A nanobody against a Spo0A-like protein from Longibaculum muris

The target is the sporulation initiation factor Spo0A-like protein of Longibaculum muris, or possibly one domain of it: MFNIRKQCVINSIKEIAKREGMTVAEVQEHFRGVIEEVRTSDDPEQQAMYCKLFGRKTPTPEEFIYVLSKQTGKVRF

The starting nanobody, numbered sequentially along its chain, is: EVQLVESGGGLVQTGDSLRLSCAASGSTFSRYDMAWFRQAPGKQRELVARVFSGGLTLYADFAKVRFTISRDTAKQTVYLQMSSLRPEDTAVYYCAVIRGLRVYWGQGTQVTVSS

All structures and changes in binding described here are computed predictions, not measurements.

The first step mutates the nanobody's CDR2 with Leu56Glu, giving a poorer predicted binder. Leucine packs against the target's Glu20, Met22 and His30, whereas the variant has no reliable pose. A carboxylate probably suits neither the methionine nor the like charge of Glu20. The starting design remains the template, the best design so far, on which each step builds.

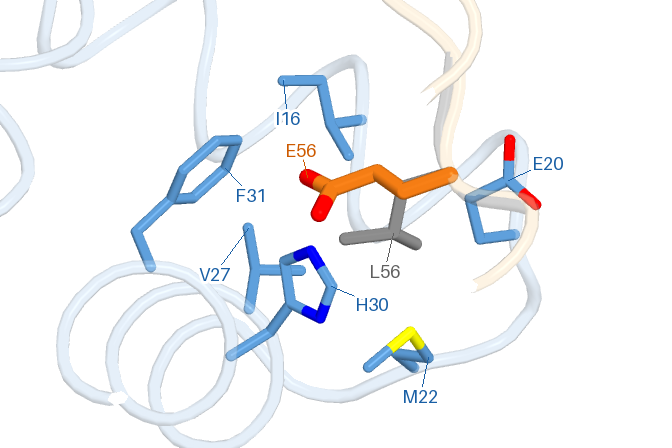
Leu56Glu on the template's pose near the target's Glu20, Met22 and His30, with the old side chain gray, the new one orange and target residues blue. Here and below, any dashes link polar atoms that lie close in one sampled model; some don't hold up in repeat predictions, and the text doesn't count them.

Leu101Val, in CDR3, is computed to be unfavorable. Leucine lies against the target's Val38, Met49, Tyr50 and Leu53, and its backbone hydrogen-bonds to Gln46. The variant cannot be placed with confidence. Valine is shorter and branches closer to the backbone, which may fit this arrangement of the loop poorly.

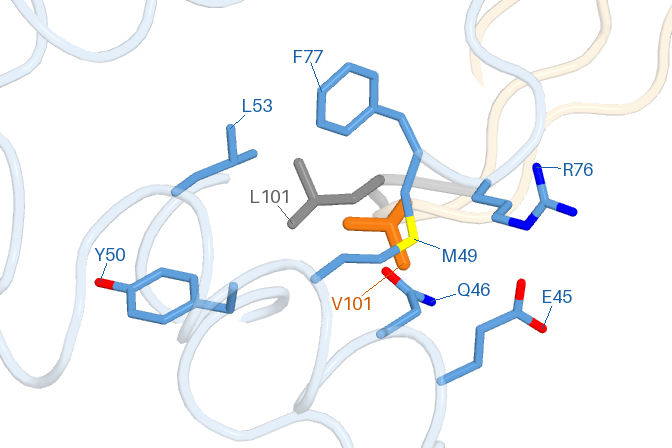
Leu101Val on the template's pose, with the target's Gln46, Met49, Tyr50 and Leu53.

With Leu58Ser, in CDR2, the design comes out behind in the prediction. Leucine rests on the target's Leu68, and without it the binding mode becomes uncertain. A small, polar serine presumably cannot cover that hydrophobic surface.

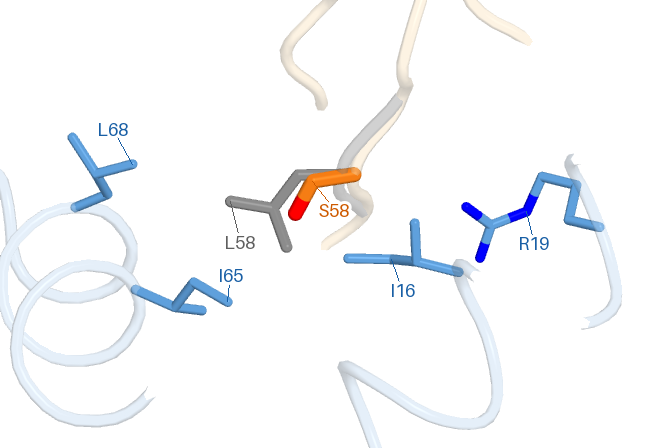
Leu58Ser on the template's pose, with the target's Ile16, Ile65 and Leu68.

Gly55Arg, also in CDR2, leaves predicted binding about the same. Glycine only grazes the target's Glu20, and so does arginine. The opposite charges form no salt bridge, and the template keeps its glycine.

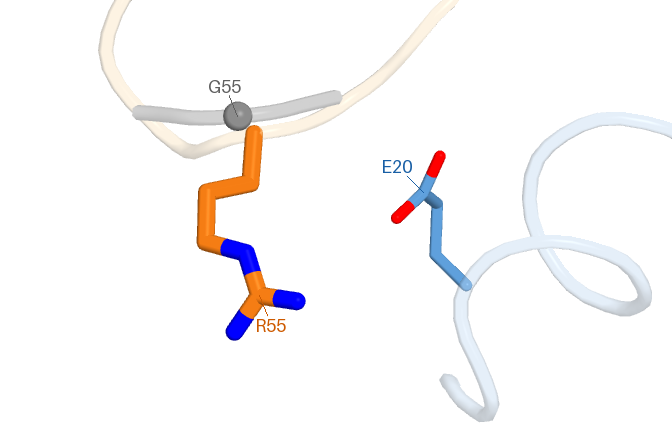
Gly55Arg beside the target's Glu20.

The next step combines Gly55Ala with Leu56His and yields a poorer predicted binder. The light touch on the target's Glu20 and the leucine's packing give way to an unresolved pose. A flat, polar histidine may replace leucine badly, but the alanine could also contribute.

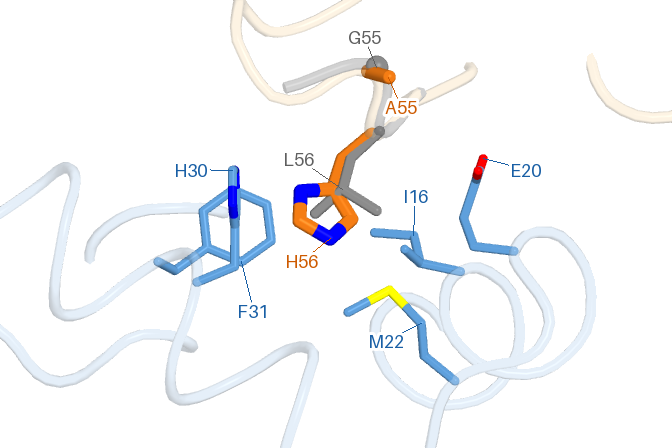
Gly55Ala and Leu56His on the template's pose, with the target's Glu20, Met22 and His30.

Leu56Arg together with Leu101Ile is computed to be unfavorable. Both leucines pack on the target, around Met22 and Tyr50 respectively, and no dependable pose survives their replacement. The added charge or the altered branching could be responsible.

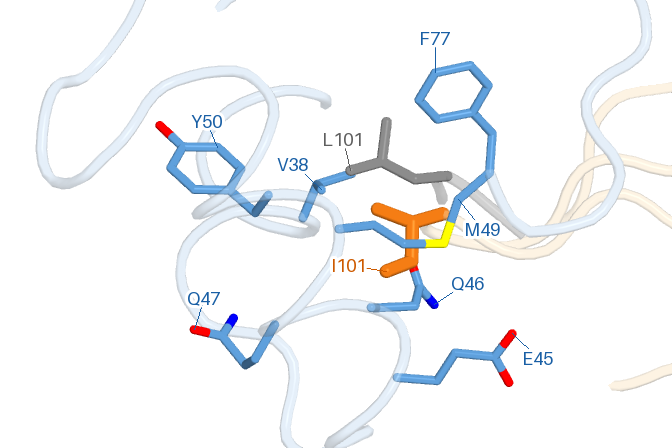
Leu101Ile on the template's pose, with the target's Val38, Gln46, Met49 and Tyr50.

Arg50Ser in CDR2, paired with Ile98Val in CDR3, comes out behind in the prediction. Arginine packs on the target's Leu68 and hydrogen-bonds to Gln71, while the isoleucine has no consistent contact. The variant's placement is uncertain. Losing arginine's reach is the likelier cause, though neither mutation is tested alone.

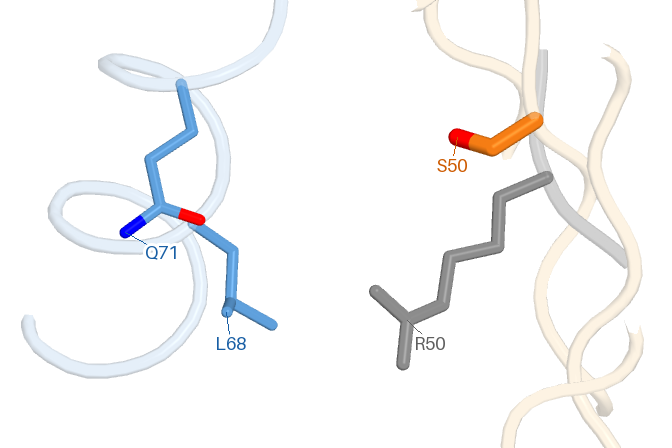
Arg50Ser with the target's Leu68 and Gln71.

Phe52Tyr, in CDR2, makes a poorer predicted binder. The phenyl ring packs against the target's Phe31 and Leu68, and adding just a hydroxyl leaves no convincing pose. This nonpolar patch may offer the hydroxyl neither room nor a hydrogen-bond partner.

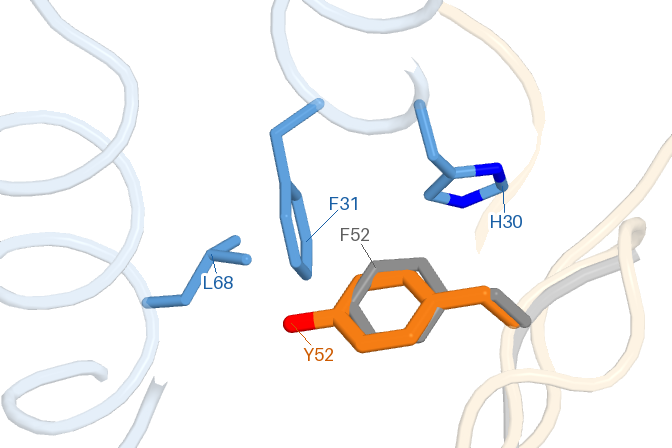
Phe52Tyr on the template's pose, with the target's His30, Phe31 and Leu68.

The combination of Leu56Tyr and Leu101Val is computed to be unfavorable. Both packing leucines are again replaced, and the complex is poorly defined. Since the valine is already unfavorable alone, this says little about tyrosine beside the target's Met22, except that it does not rescue the design.

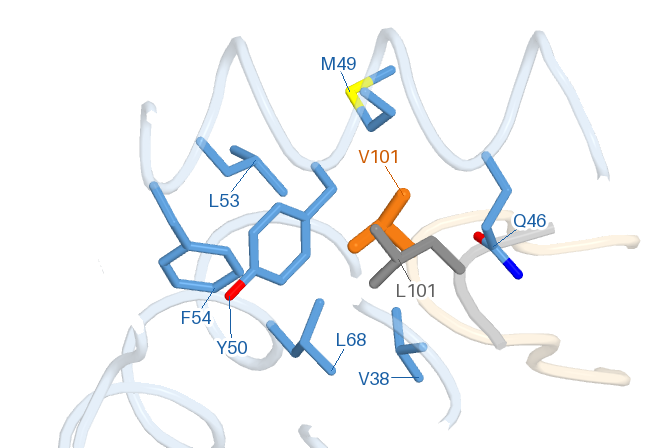
Leu101Val with the target's Val38, Met49, Tyr50 and Leu53.

Leu56Met with the CDR3 mutation Arg102Pro falls behind in the prediction. Besides the leucine's packing, the template has salt bridges from Arg102 to the target's Asp43 and Glu45; the variant has no trustworthy pose. Methionine's flexibility or proline's constraint on the backbone may be the difficulty.

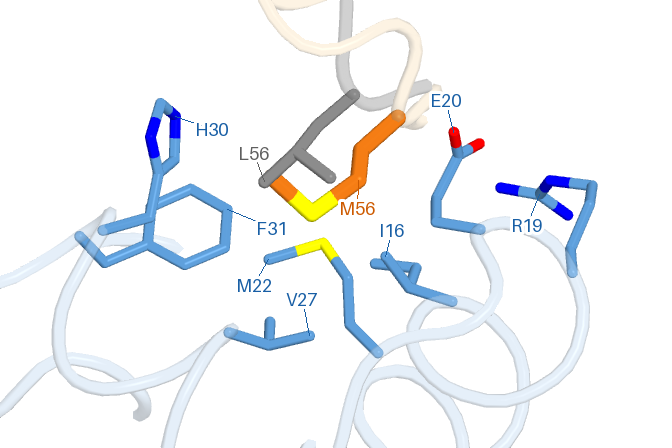
Leu56Met with the target's Glu20, Met22, His30 and Phe31.

Leu56Ile gives a better predicted binder. The side chain keeps the target's Met22 and His30 and exchanges packing on Glu20 for packing on Phe31. Isoleucine is the same size as leucine, so its branching probably directs the hydrocarbon toward a more suitable, aromatic partner. This design becomes the template.

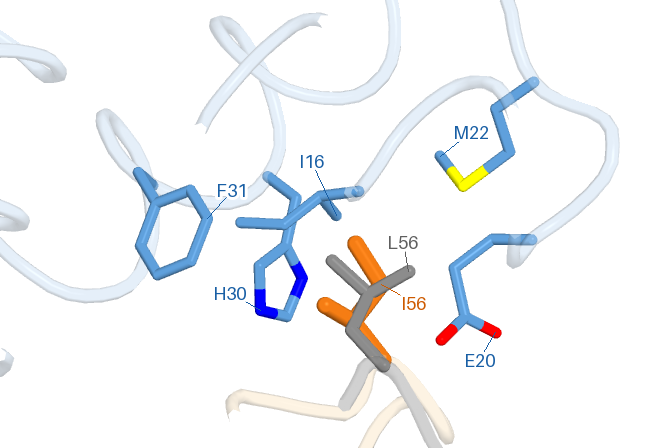
Leu56Ile with the target's Glu20, Met22, His30 and Phe31.

Arg102Ile is computed to be favorable and is carried forward. Isoleucine still packs on the target's Glu45 but gives up both salt bridges. Elsewhere, the binder's Arg99 pairs with the target's Asp43, Leu47 gains packing on the target's Ser69 and Leu58 on its Ile65, while Ile56 loses the target's Phe31. The original bridges appear dispensable, perhaps because another arginine takes over one of them.

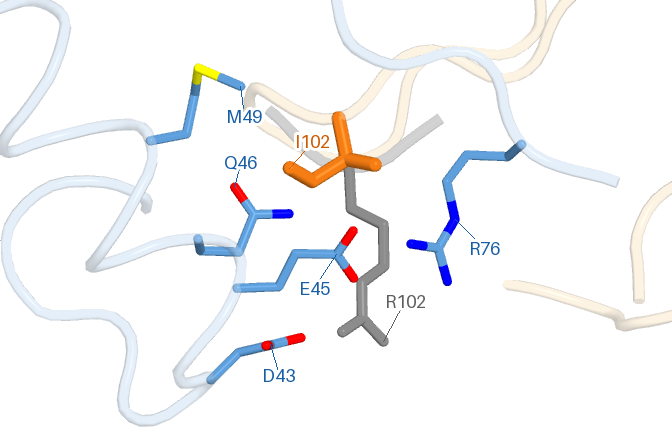
Arg102Ile with the target's Asp43, Glu45 and Gln46.

Leu58Ile comes out level in the prediction. Packing moves from the target's Ile65 to its Ile16, apparently an even exchange of hydrophobic partners. Taken with the serine result, this suggests that nonpolar bulk matters more here than branching. The template retains leucine.

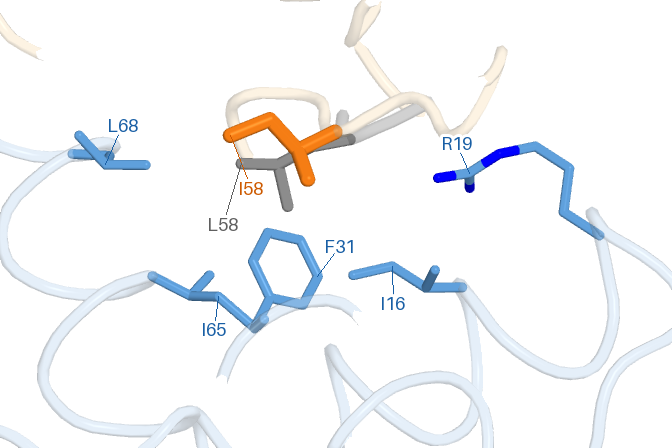
Leu58Ile with the target's Ile16, Ile65 and Leu68.

Arg50Asp combined with Leu58His produces a far poorer predicted binder. The pose shifts: aspartate forms a salt bridge with the target's Arg76, and histidine packs on Ile16 and Phe77 and hydrogen-bonds to the Arg76 backbone. The old packing of these positions on the target's Leu68 and Ile65 disappears, as does that of the binder's Phe52 on Leu68 and Lys64 on the target's Glu15. The new polar contacts seemingly fail to repay these losses.

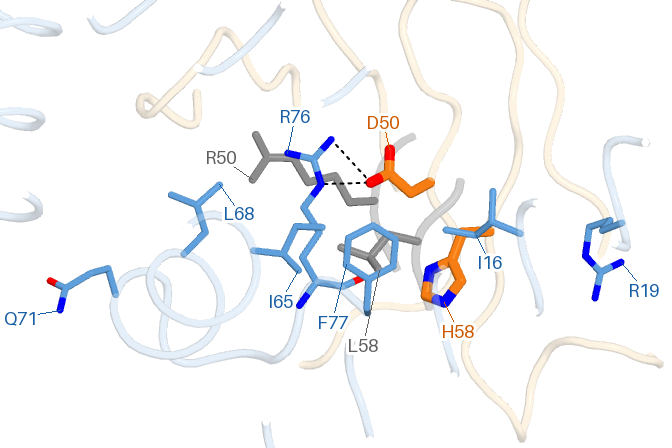
Arg50Asp and Leu58His with the target's Ile16, Leu68, Arg76 and Phe77.

Gly54Ser in CDR2, together with Leu101Pro, comes out ahead in the prediction and becomes the template. Serine hydrogen-bonds to the target's His30, where glycine had no lasting contact. Proline packs on the target's Asp43 and Gln46, abandoning leucine's broad hydrophobic contact and its backbone hydrogen bonds, by now to both Gln46 and Gln71.

The pose shifts and brings in more of the framework: the binder's Phe37 packs on the target's Thr72 and Val75, and its Arg45 makes a backbone hydrogen bond with the target's Gly73. The binder's Arg50, Leu58 and Lys64 lose packing on the target's Leu68, Ile65 and Glu15, respectively. Unlike valine, proline may help the loop settle differently, but the gain belongs to the pair.

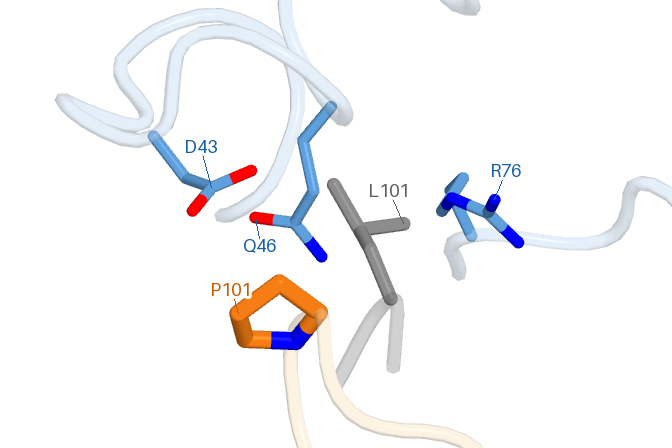
Leu101Pro, with the old binder laid onto the new pose, beside the target's Asp43, Gln46 and Arg76.

Ile56Leu with Gly100His, in CDR3, is computed to be strongly unfavorable. In the template, isoleucine packs on the target's Met22, His30 and Phe31, and the glycine backbone hydrogen-bonds to Gln46. The variant finds no secure pose. Reversing an earlier gain probably costs something, and histidine may also crowd the loop.

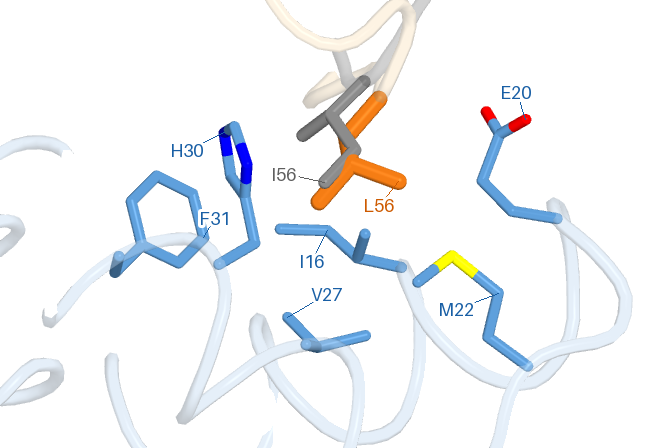
Ile56Leu with the target's Met22, His30 and Phe31.

Phe52Arg with Ser54Gly gives a much poorer predicted binder, with no well-defined pose. The pair removes the ring that packs on the target's His30, Phe31 and Leu68, along with the hydroxyl bonded to His30. Since earlier templates tolerate glycine, placing a charge on this hydrophobic patch is the more plausible cause.

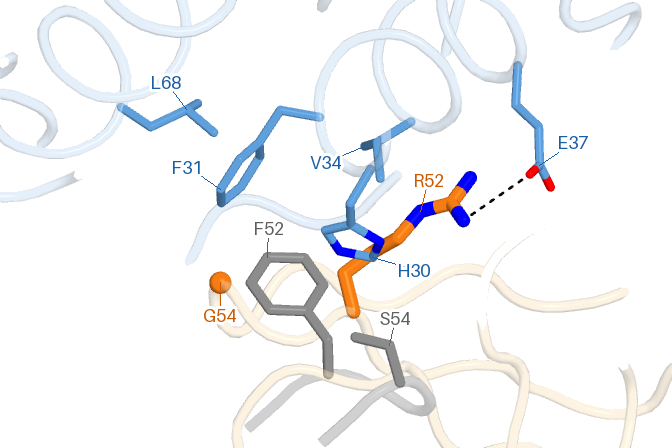
Phe52Arg and Ser54Gly with the target's His30, Phe31 and Leu68.

Gly55Thr with Ile98Lys comes out far behind in the prediction. Glycine still only brushes the target's Glu20, but Ile98 now packs on its Phe77, and the variant cannot be positioned reliably. Lysine may disrupt that nonpolar contact, or threonine may strain CDR2.

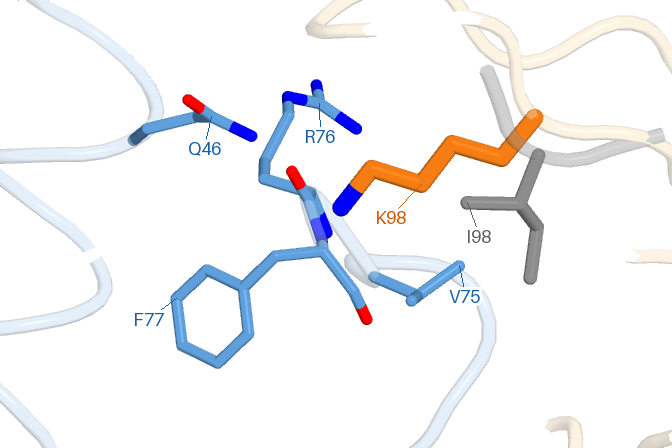
Ile98Lys on the template's pose, with the target's Val75, Arg76 and Phe77.

The best design carries Gly54Ser, Leu56Ile, Leu101Pro and Arg102Ile. It is a far better predicted binder than the start, with a confidently modelled interface. Its sequence is: EVQLVESGGGLVQTGDSLRLSCAASGSTFSRYDMAWFRQAPGKQRELVARVFSSGITLYADFAKVRFTISRDTAKQTVYLQMSSLRPEDTAVYYCAVIRGPIVYWGQGTQVTVSS

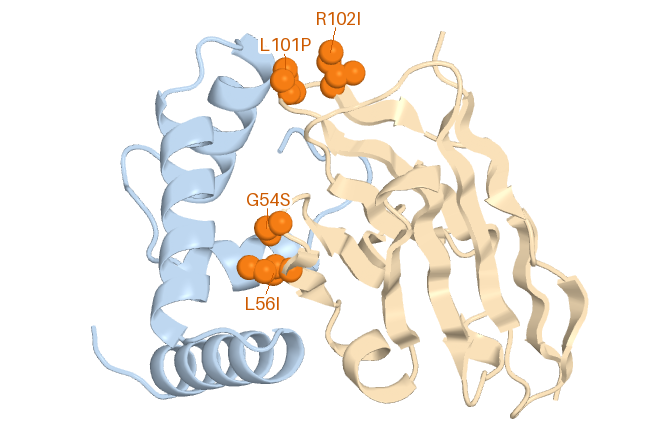
The final complex, with the target pale blue, the binder pale orange and the side chains that differ from the start as orange spheres.

The predictions favor a hydrophobic CDR2 against the target's Met22, His30, Phe31 and Leu68: phenylalanine at binder position 52, isoleucine at 56, and leucine or isoleucine at 58. Polar contacts surround this center. The binder's Ser54 hydrogen-bonds to the target's His30, Thr57 to its Arg19 and Glu20, and Arg50 to its Phe77 backbone. The binder's Arg31, Asp61 and Lys64 form salt bridges with the target's Glu37, Lys70 and Glu15, respectively, though these are untested by mutation.

The target's tail, from Thr72 to Phe77, is modelled against nonpolar side chains, namely the binder's Phe37, Ile98, Val103 and Trp105. Near the target's Asp43 and Gln46, the favored CDR3 has glycine at 100, proline at 101 (tested only with Ser54) and isoleucine at 102, so an acidic surface need not be met with an arginine there.

The predictions argue against a hydroxyl on the ring at 52, an acid at 56, serine at 58 and valine at 101. Less certainly, because the evidence comes from paired mutations, they discourage a charge at 52 or 98, a short side chain at 50 and bulk at 100.